# Nanobody design review: a leucine-rich repeat protein from prickly pear

The target was a plant-type leucine-rich repeat N-terminal domain-containing protein from Opuntia streptacantha, and the sequence used may cover only one domain.

Target sequence: MSLWWMLLVLASVKGDGIKVGEACLEEERQGLLTLKDAFNYPNGSSLPSWDAEEETDCCKWEKVTCEPVSRRVTQLHLHMTRDRHHFIRQSWTLNASLFLPFQDLQVLLLSSNNLRGLTVS

The binder was a 125-residue nanobody (VHH), numbered sequentially rather than by an antibody scheme.

Starting sequence: QVQLVESGGGSVQAGGSLRLSCAASGSISSIKVMGWFRQAPGKEREGVAALNVLLGLPYYANSVKGRFTVSLDNAKNTVYLQMNSLKPEDTALYYCAASPLVLSDKFRPGGYDYWGQGTQVTVSA

Computed backbone of the complex, before any changes:
């Protein structure tokens, strides 16, 4: 049964255009919005393009790179992202579990955010 | 699936304080954001305060910053709105709301799936 099914899948892929997902995964979109909340609390204005009502495909959001076929987030370029004008050189910590939704994450840049470190909970 | 019940409303003189409670029940583990809204007669419902539940981060409308505090008691599944230095313009029917999604605009009523029935707050001069 499983071998016959695998043969059918292979035959169906040959000669056909594969329609890839056009939007990012819901779990990853929610993870990005949670990160935005963490980066901007209490009154920052960074990451304005991270807005599901203006653009539902989070792979099109600034600083986000997705794998083209799976549409999973592979890179987050969050250097110099926390709003310096509102946070006046205050150091802070970020819970590393906030990155767990991004199962295929390969690149994470967090420099120049005045981070004291990452925590685990 | 989620039920919200507000309490703690009442009448108070200007400068007074009230604490509203919103008890949540049902499938509450899925909730990402809790919000407080209010509606005065003849006005549209407006956002007052919100809480990202996972991060414990509160958000406030400019008109209430410094006077109102939102908090969560996980053991009781209850969100509170502490209202201090109350003004007559704070008079309204106050609603608790919940969303299973992290909202870009936490003060937009249309983003919330679950609503309480409301509790009246009246502030006299």

The target site combined helical residues (E26, Q30, L33, T34, K36, D37, A38 and L98) with loop residues (Y41, P42, W50, D51 and E53). The binder approached it through CDR2 and CDR3. All structures and binding effects described here were computed, and none were measured.

Each candidate was made from, and compared with, the best design so far, called the working design. Mutations always refer to the binder.

## 1. Y59N/R108H

Y59 in CDR2 only grazed target D37, while R108 in CDR3 formed a salt bridge with target E53. The predicted interface for Y59N/R108H was worse than that of the working design.

No reliable pose emerged. Losing the aromatic ring or the positive charge could have been responsible, but the pairing left that unresolved.

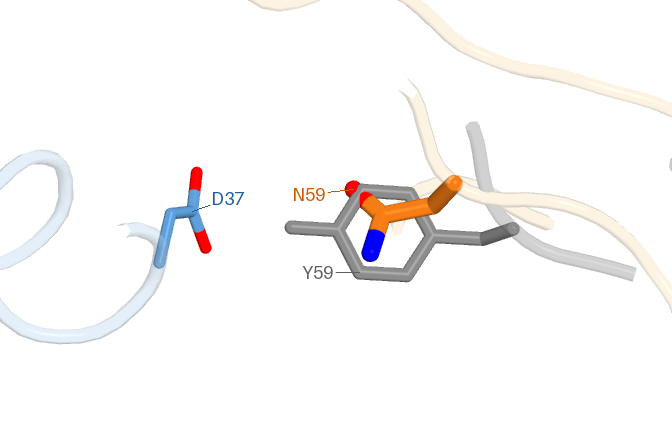
Y59N near target D37, with the old side chain in gray, the new one in orange and target residues in blue. Throughout, dashed lines are the polar contacts of just the one model drawn; a bond that most other predictions lack is treated as absent in the text.

## 2. Y59G

This candidate removed the side chain of Y59, with its marginal contact to target D37. Frankly, the Y59G mutant looked like a large step backward in the prediction.

The binder could not be placed with confidence. So faint a contact hardly explained that, and the tyrosine may also have supported the shape of CDR2.

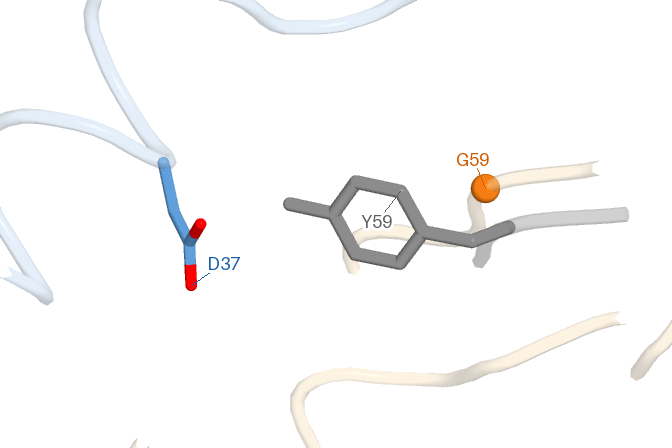
Y59G shown with target D37.

## 3. N52G/R108H

N52 in CDR2 hydrogen-bonded to target D37, and R108 paired with target E53. In the N52G/R108H variant, the modelled interaction was weakened.

The pose was again uncertain. Glycine may have loosened the loop, and histidine is shorter than arginine and mostly uncharged, but neither effect was isolated.

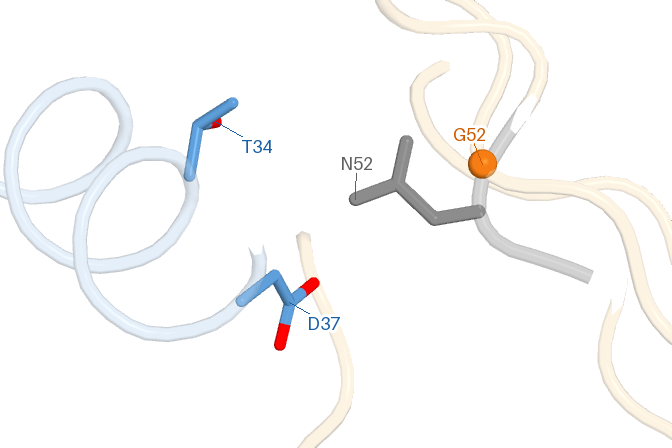
N52G shown with target T34 and D37.

## 4. R108T

Here R108, the salt-bridge partner of target E53, was changed alone. The computed verdict was that R108T weakened binding.

No dependable pose was found. Threonine has neither arginine's reach nor its charge, so the lost pairing was a plausible cause, consistent with both candidates containing R108H.

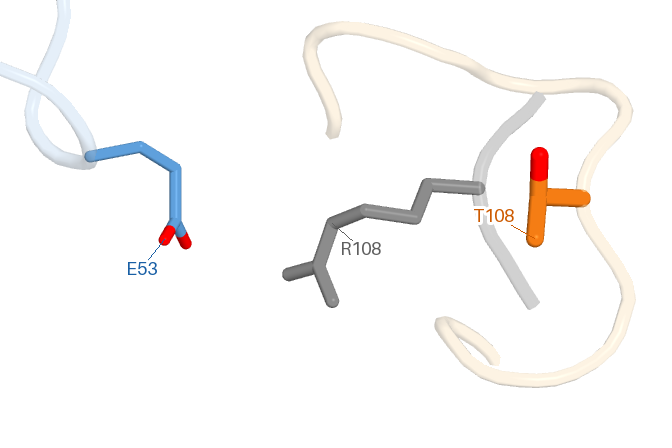
R108T shown with target E53.

## 5. V102N

V102 in CDR3 made a backbone hydrogen bond to target Q30 and packed against Q30 and L33. The predicted interface for V102N was far worse than the working design's.

The model settled on no clear binding arrangement. Valine's compact, nonpolar branch probably fitted against the target helix in a way that asparagine's polar amide could not.

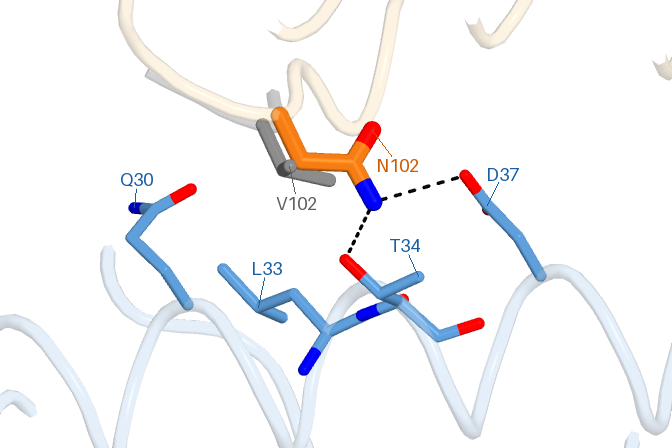
V102N shown with target Q30, L33, T34 and D37.

## 6. L57Y

L57 in CDR2 rested against target Y41. As modelled, the L57Y mutant looked like an improvement.

The tyrosine kept that contact and also reached target A38. A flat ring may have suited the surface beside Y41 better than a branched aliphatic chain. L57Y entered the working design.

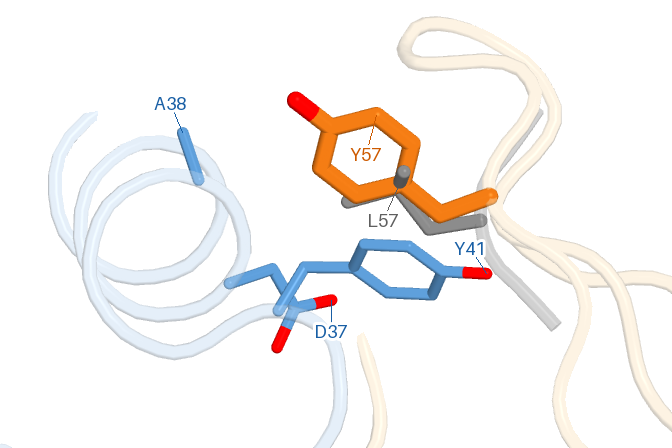
L57Y shown with target D37, A38 and Y41.

## 7. L101Y

L101 in CDR3 packed against target Q30. In the L101Y variant, the predicted interaction was preserved at about the same strength.

The ring touched target E26 as well as Q30, and binder L54 picked up a contact with target L98. The position apparently had room for a larger residue, but the added contacts brought no clear benefit, and leucine stayed.

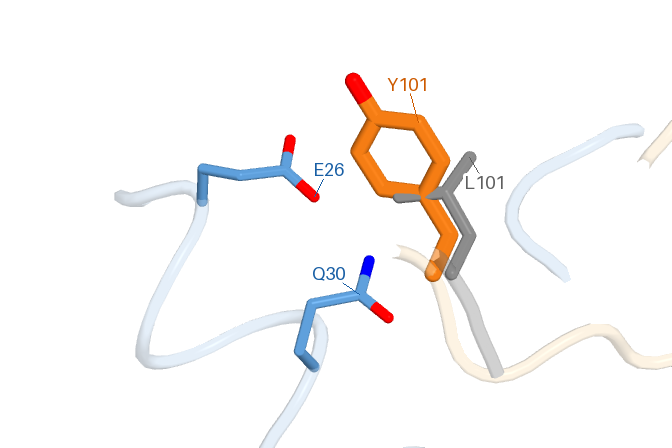
L101Y shown with target E26 and Q30.

## 8. K32F/Y57L

K32 in CDR1 lightly brushed target Q30, while Y57 lay against target A38 and Y41. The expectation from modelling was that K32F/Y57L greatly weakened binding.

No trustworthy pose remained. Reverting position 57 made this the starting design plus K32F, and since the starting design had a defined pose, the phenylalanine probably caused its loss. The lysine's slight contact did not explain why.

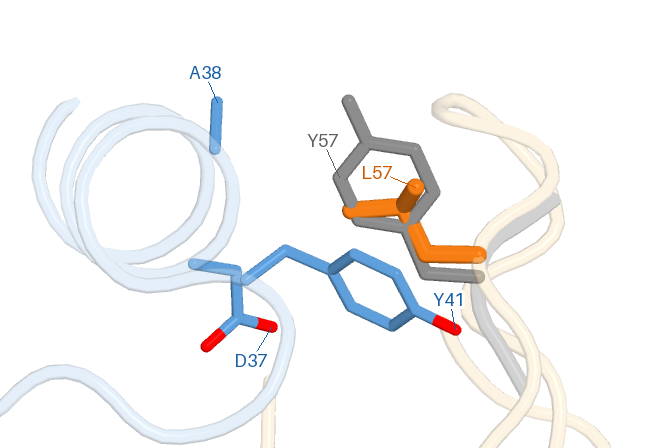
Y57L shown with target D37, A38 and Y41.

## 9. V102Q

In the working design, V102 held its backbone hydrogen bond to target Q30 and packed against target L33. The predicted interface for V102Q was worse.

Glutamine retained both contacts, so they alone did not account for the decline. A longer, flexible, polar side chain may simply have fitted beside L33 less well than valine.

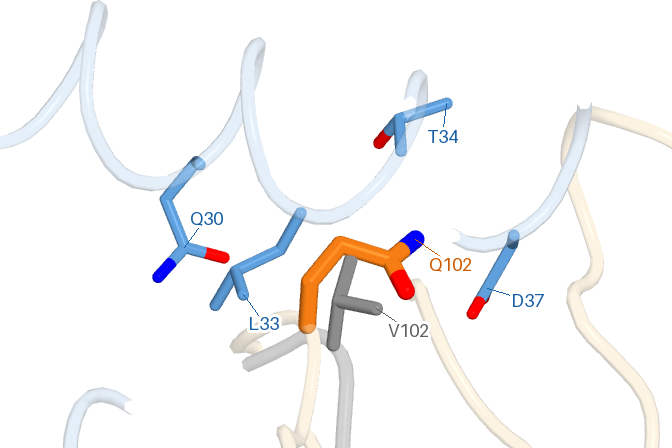
V102Q shown with target Q30, L33, T34 and D37.

## 10. N52Q

This mutation lengthened N52, which hydrogen-bonded to target D37, by one methylene group. The N52Q mutant looked like a large step forward in the prediction.

Yet the hydrogen bond disappeared, and glutamine only skimmed target T34 and D37. The contacts did not explain the gain, though they suggested that the original bond was dispensable. N52Q was carried forward alongside L57Y.

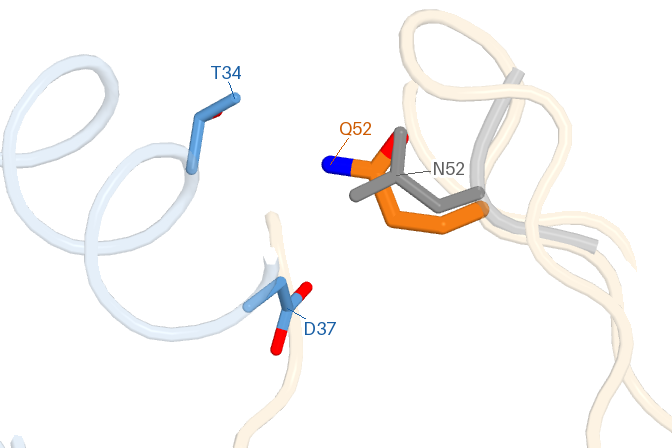
N52Q shown with target T34 and D37.

## 11. Y57H/S104N

Y57 now packed against target Y41, while S104 in CDR3 made only glancing contact with target K36, W50 and D51. In the Y57H/S104N variant, the modelled interaction was strengthened.

Histidine kept a ring against Y41, and asparagine formed hydrogen bonds to K36 and the backbone of W50. Binder Q52 also settled against target D37. An amide can both donate and accept hydrogen bonds, which plausibly suited this polar spot, but the credit could not be divided between the mutations. Both joined N52Q in the working design.

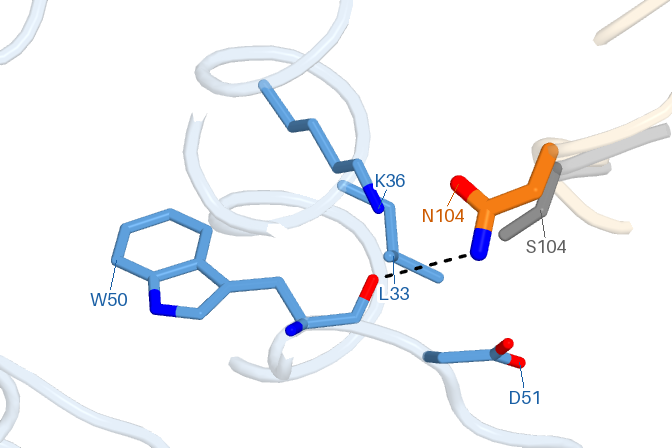
S104N shown with target L33, K36, W50 and D51.

## 12. V102L

V102 still sat against target L33, with its backbone bonded to target Q30. The computed verdict was that V102L sharply weakened binding.

Leucine kept those contacts and added packing on Q30 and T34, while binder H57 and Y59 gained hydrogen bonds to target D37. However, the binder lost the P58 backbone bond to target Y41, the N104 bond to the W50 backbone and the K106 salt bridge with D37. The extra bulk probably shifted the binder, suggesting that this position needed valine's size as well as its nonpolar character.

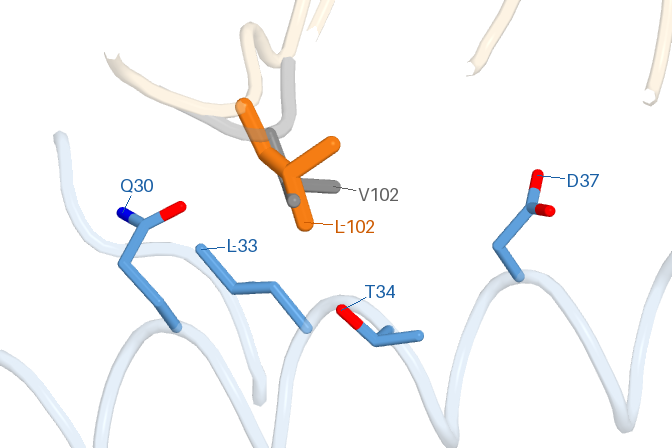
V102L shown with target Q30, L33, T34 and D37.

## 13. P100N

P100 in CDR3 had only marginal contact with target Q30. The predicted interface for P100N was about equal to that of the working design.

Asparagine remained just as peripheral, and the loop apparently did not depend on proline's rigidity. The mutation was not adopted.

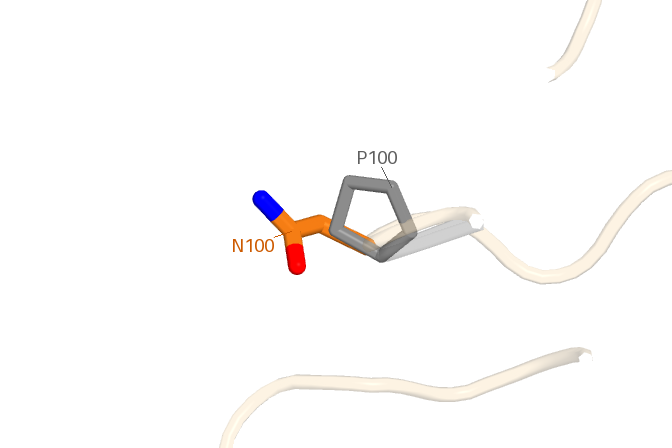
P100N, with no target residue near enough to be drawn.

## 14. Y59K

By this stage, Y59 packed against target Y41. As modelled, the Y59K mutant looked like a major setback.

Lysine found no stable partner. Binder V102 and N104 gained packing on target Q30 and D51, respectively, but the P58–Y41 and N104–W50 hydrogen bonds were lost. Together with Y59G, this suggested that the aromatic ring helped hold the binder in position.

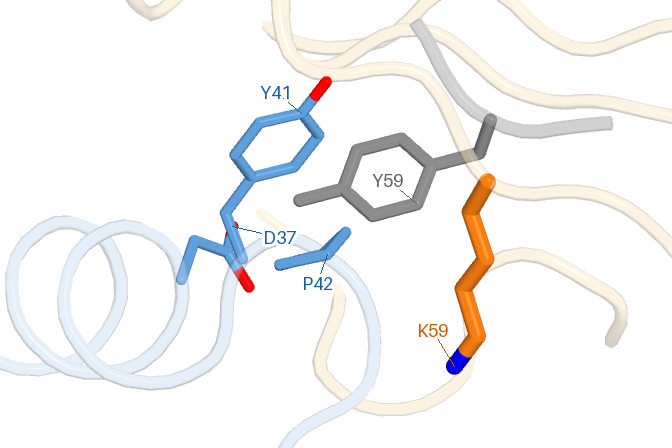
Y59K shown with target D37, Y41 and P42.

## 15. N104Y

N104 hydrogen-bonded to target K36 and the backbone of target W50. In the N104Y variant, the predicted interaction was greatly weakened.

No convincing pose was obtained. Tyrosine was probably too bulky for a spot that had accommodated serine and asparagine, and unlikely to reproduce the amide's short-range bonds.

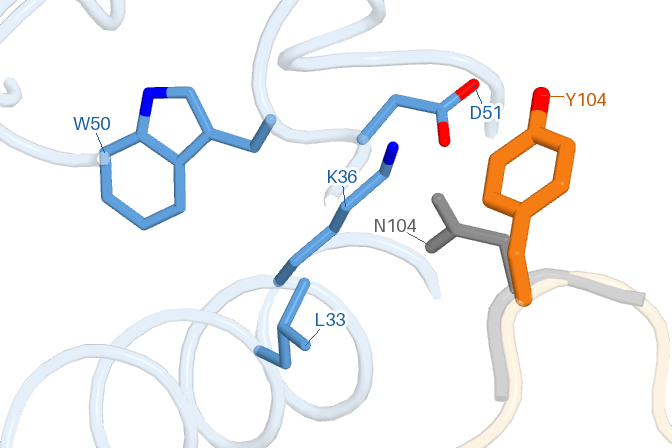
N104Y shown with target L33, K36, W50 and D51.

## 16. Y59N/L101Y

Y59 lay against target Y41, and L101 against target Q30. The expectation from modelling was that Y59N/L101Y weakened binding substantially.

Y101 kept the Q30 contact, but N59 merely grazed target P42, and the P58–Y41 and N104–W50 bonds vanished, as they had with Y59K. Y59N was the likelier cause, although L101Y had proved neutral only in an earlier background and could not be cleared.

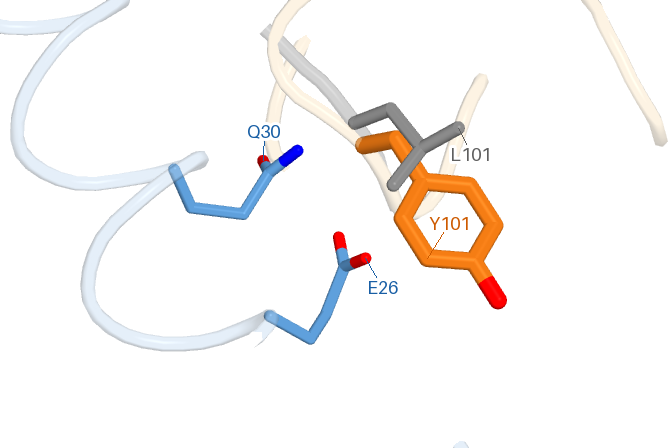
L101Y shown with target E26 and Q30.

## The resulting design

The best design was candidate 11, carrying N52Q/L57H/S104N relative to the start. Its predicted binding was far better than the starting design's, and its interface was modelled with confidence.

Final sequence: QVQLVESGGGSVQAGGSLRLSCAASGSISSIKVMGWFRQAPGKEREGVAALQVLLGHPYYANSVKGRFTVSLDNAKNTVYLQMNSLKPEDTALYYCAASPLVLNDKFRPGGYDYWGQGTQVTVSA

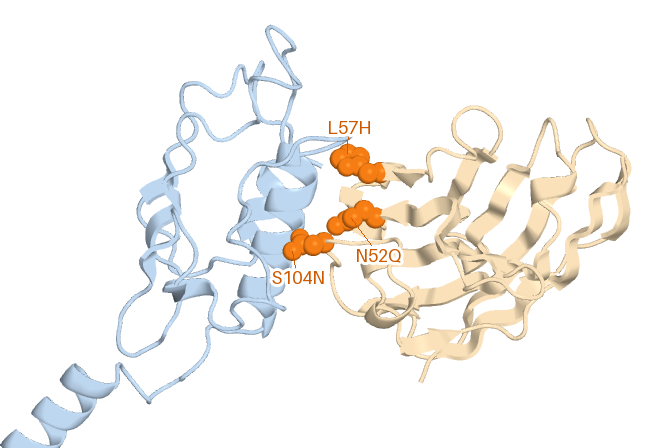
The whole final complex, with the target in pale blue, the binder in pale orange and side chains that differ from the start as orange spheres.

## What the predictions favored

In CDR2, the predictions favored rings against target Y41: tyrosine or histidine at 57 and tyrosine at 59, flanking P58 and its backbone hydrogen bond. Glutamine was preferred to asparagine at 52, beside target D37, for reasons that remained unclear. L55 supplied nonpolar packing on target T34, D37, A38 and L98, though it was never varied.

In CDR3, they favored a compact valine at 102 against target L33 and a small polar residue at 104, where asparagine linked target K36 and W50. Positive side chains matched the target's acids, with R108 on E53 and the untested K106 on D37. Positions 100 and 101 each tolerated the substitution tried alone there, without benefit.

The changes to avoid, by these predictions, were removing the ring at 59, adding polarity or bulk at 102, placing a large aromatic at 104 and probably at 32, and giving up the charge at 108. Extra contacts were a poor guide when they came at the expense of the existing bonds to target Y41, W50 and D37.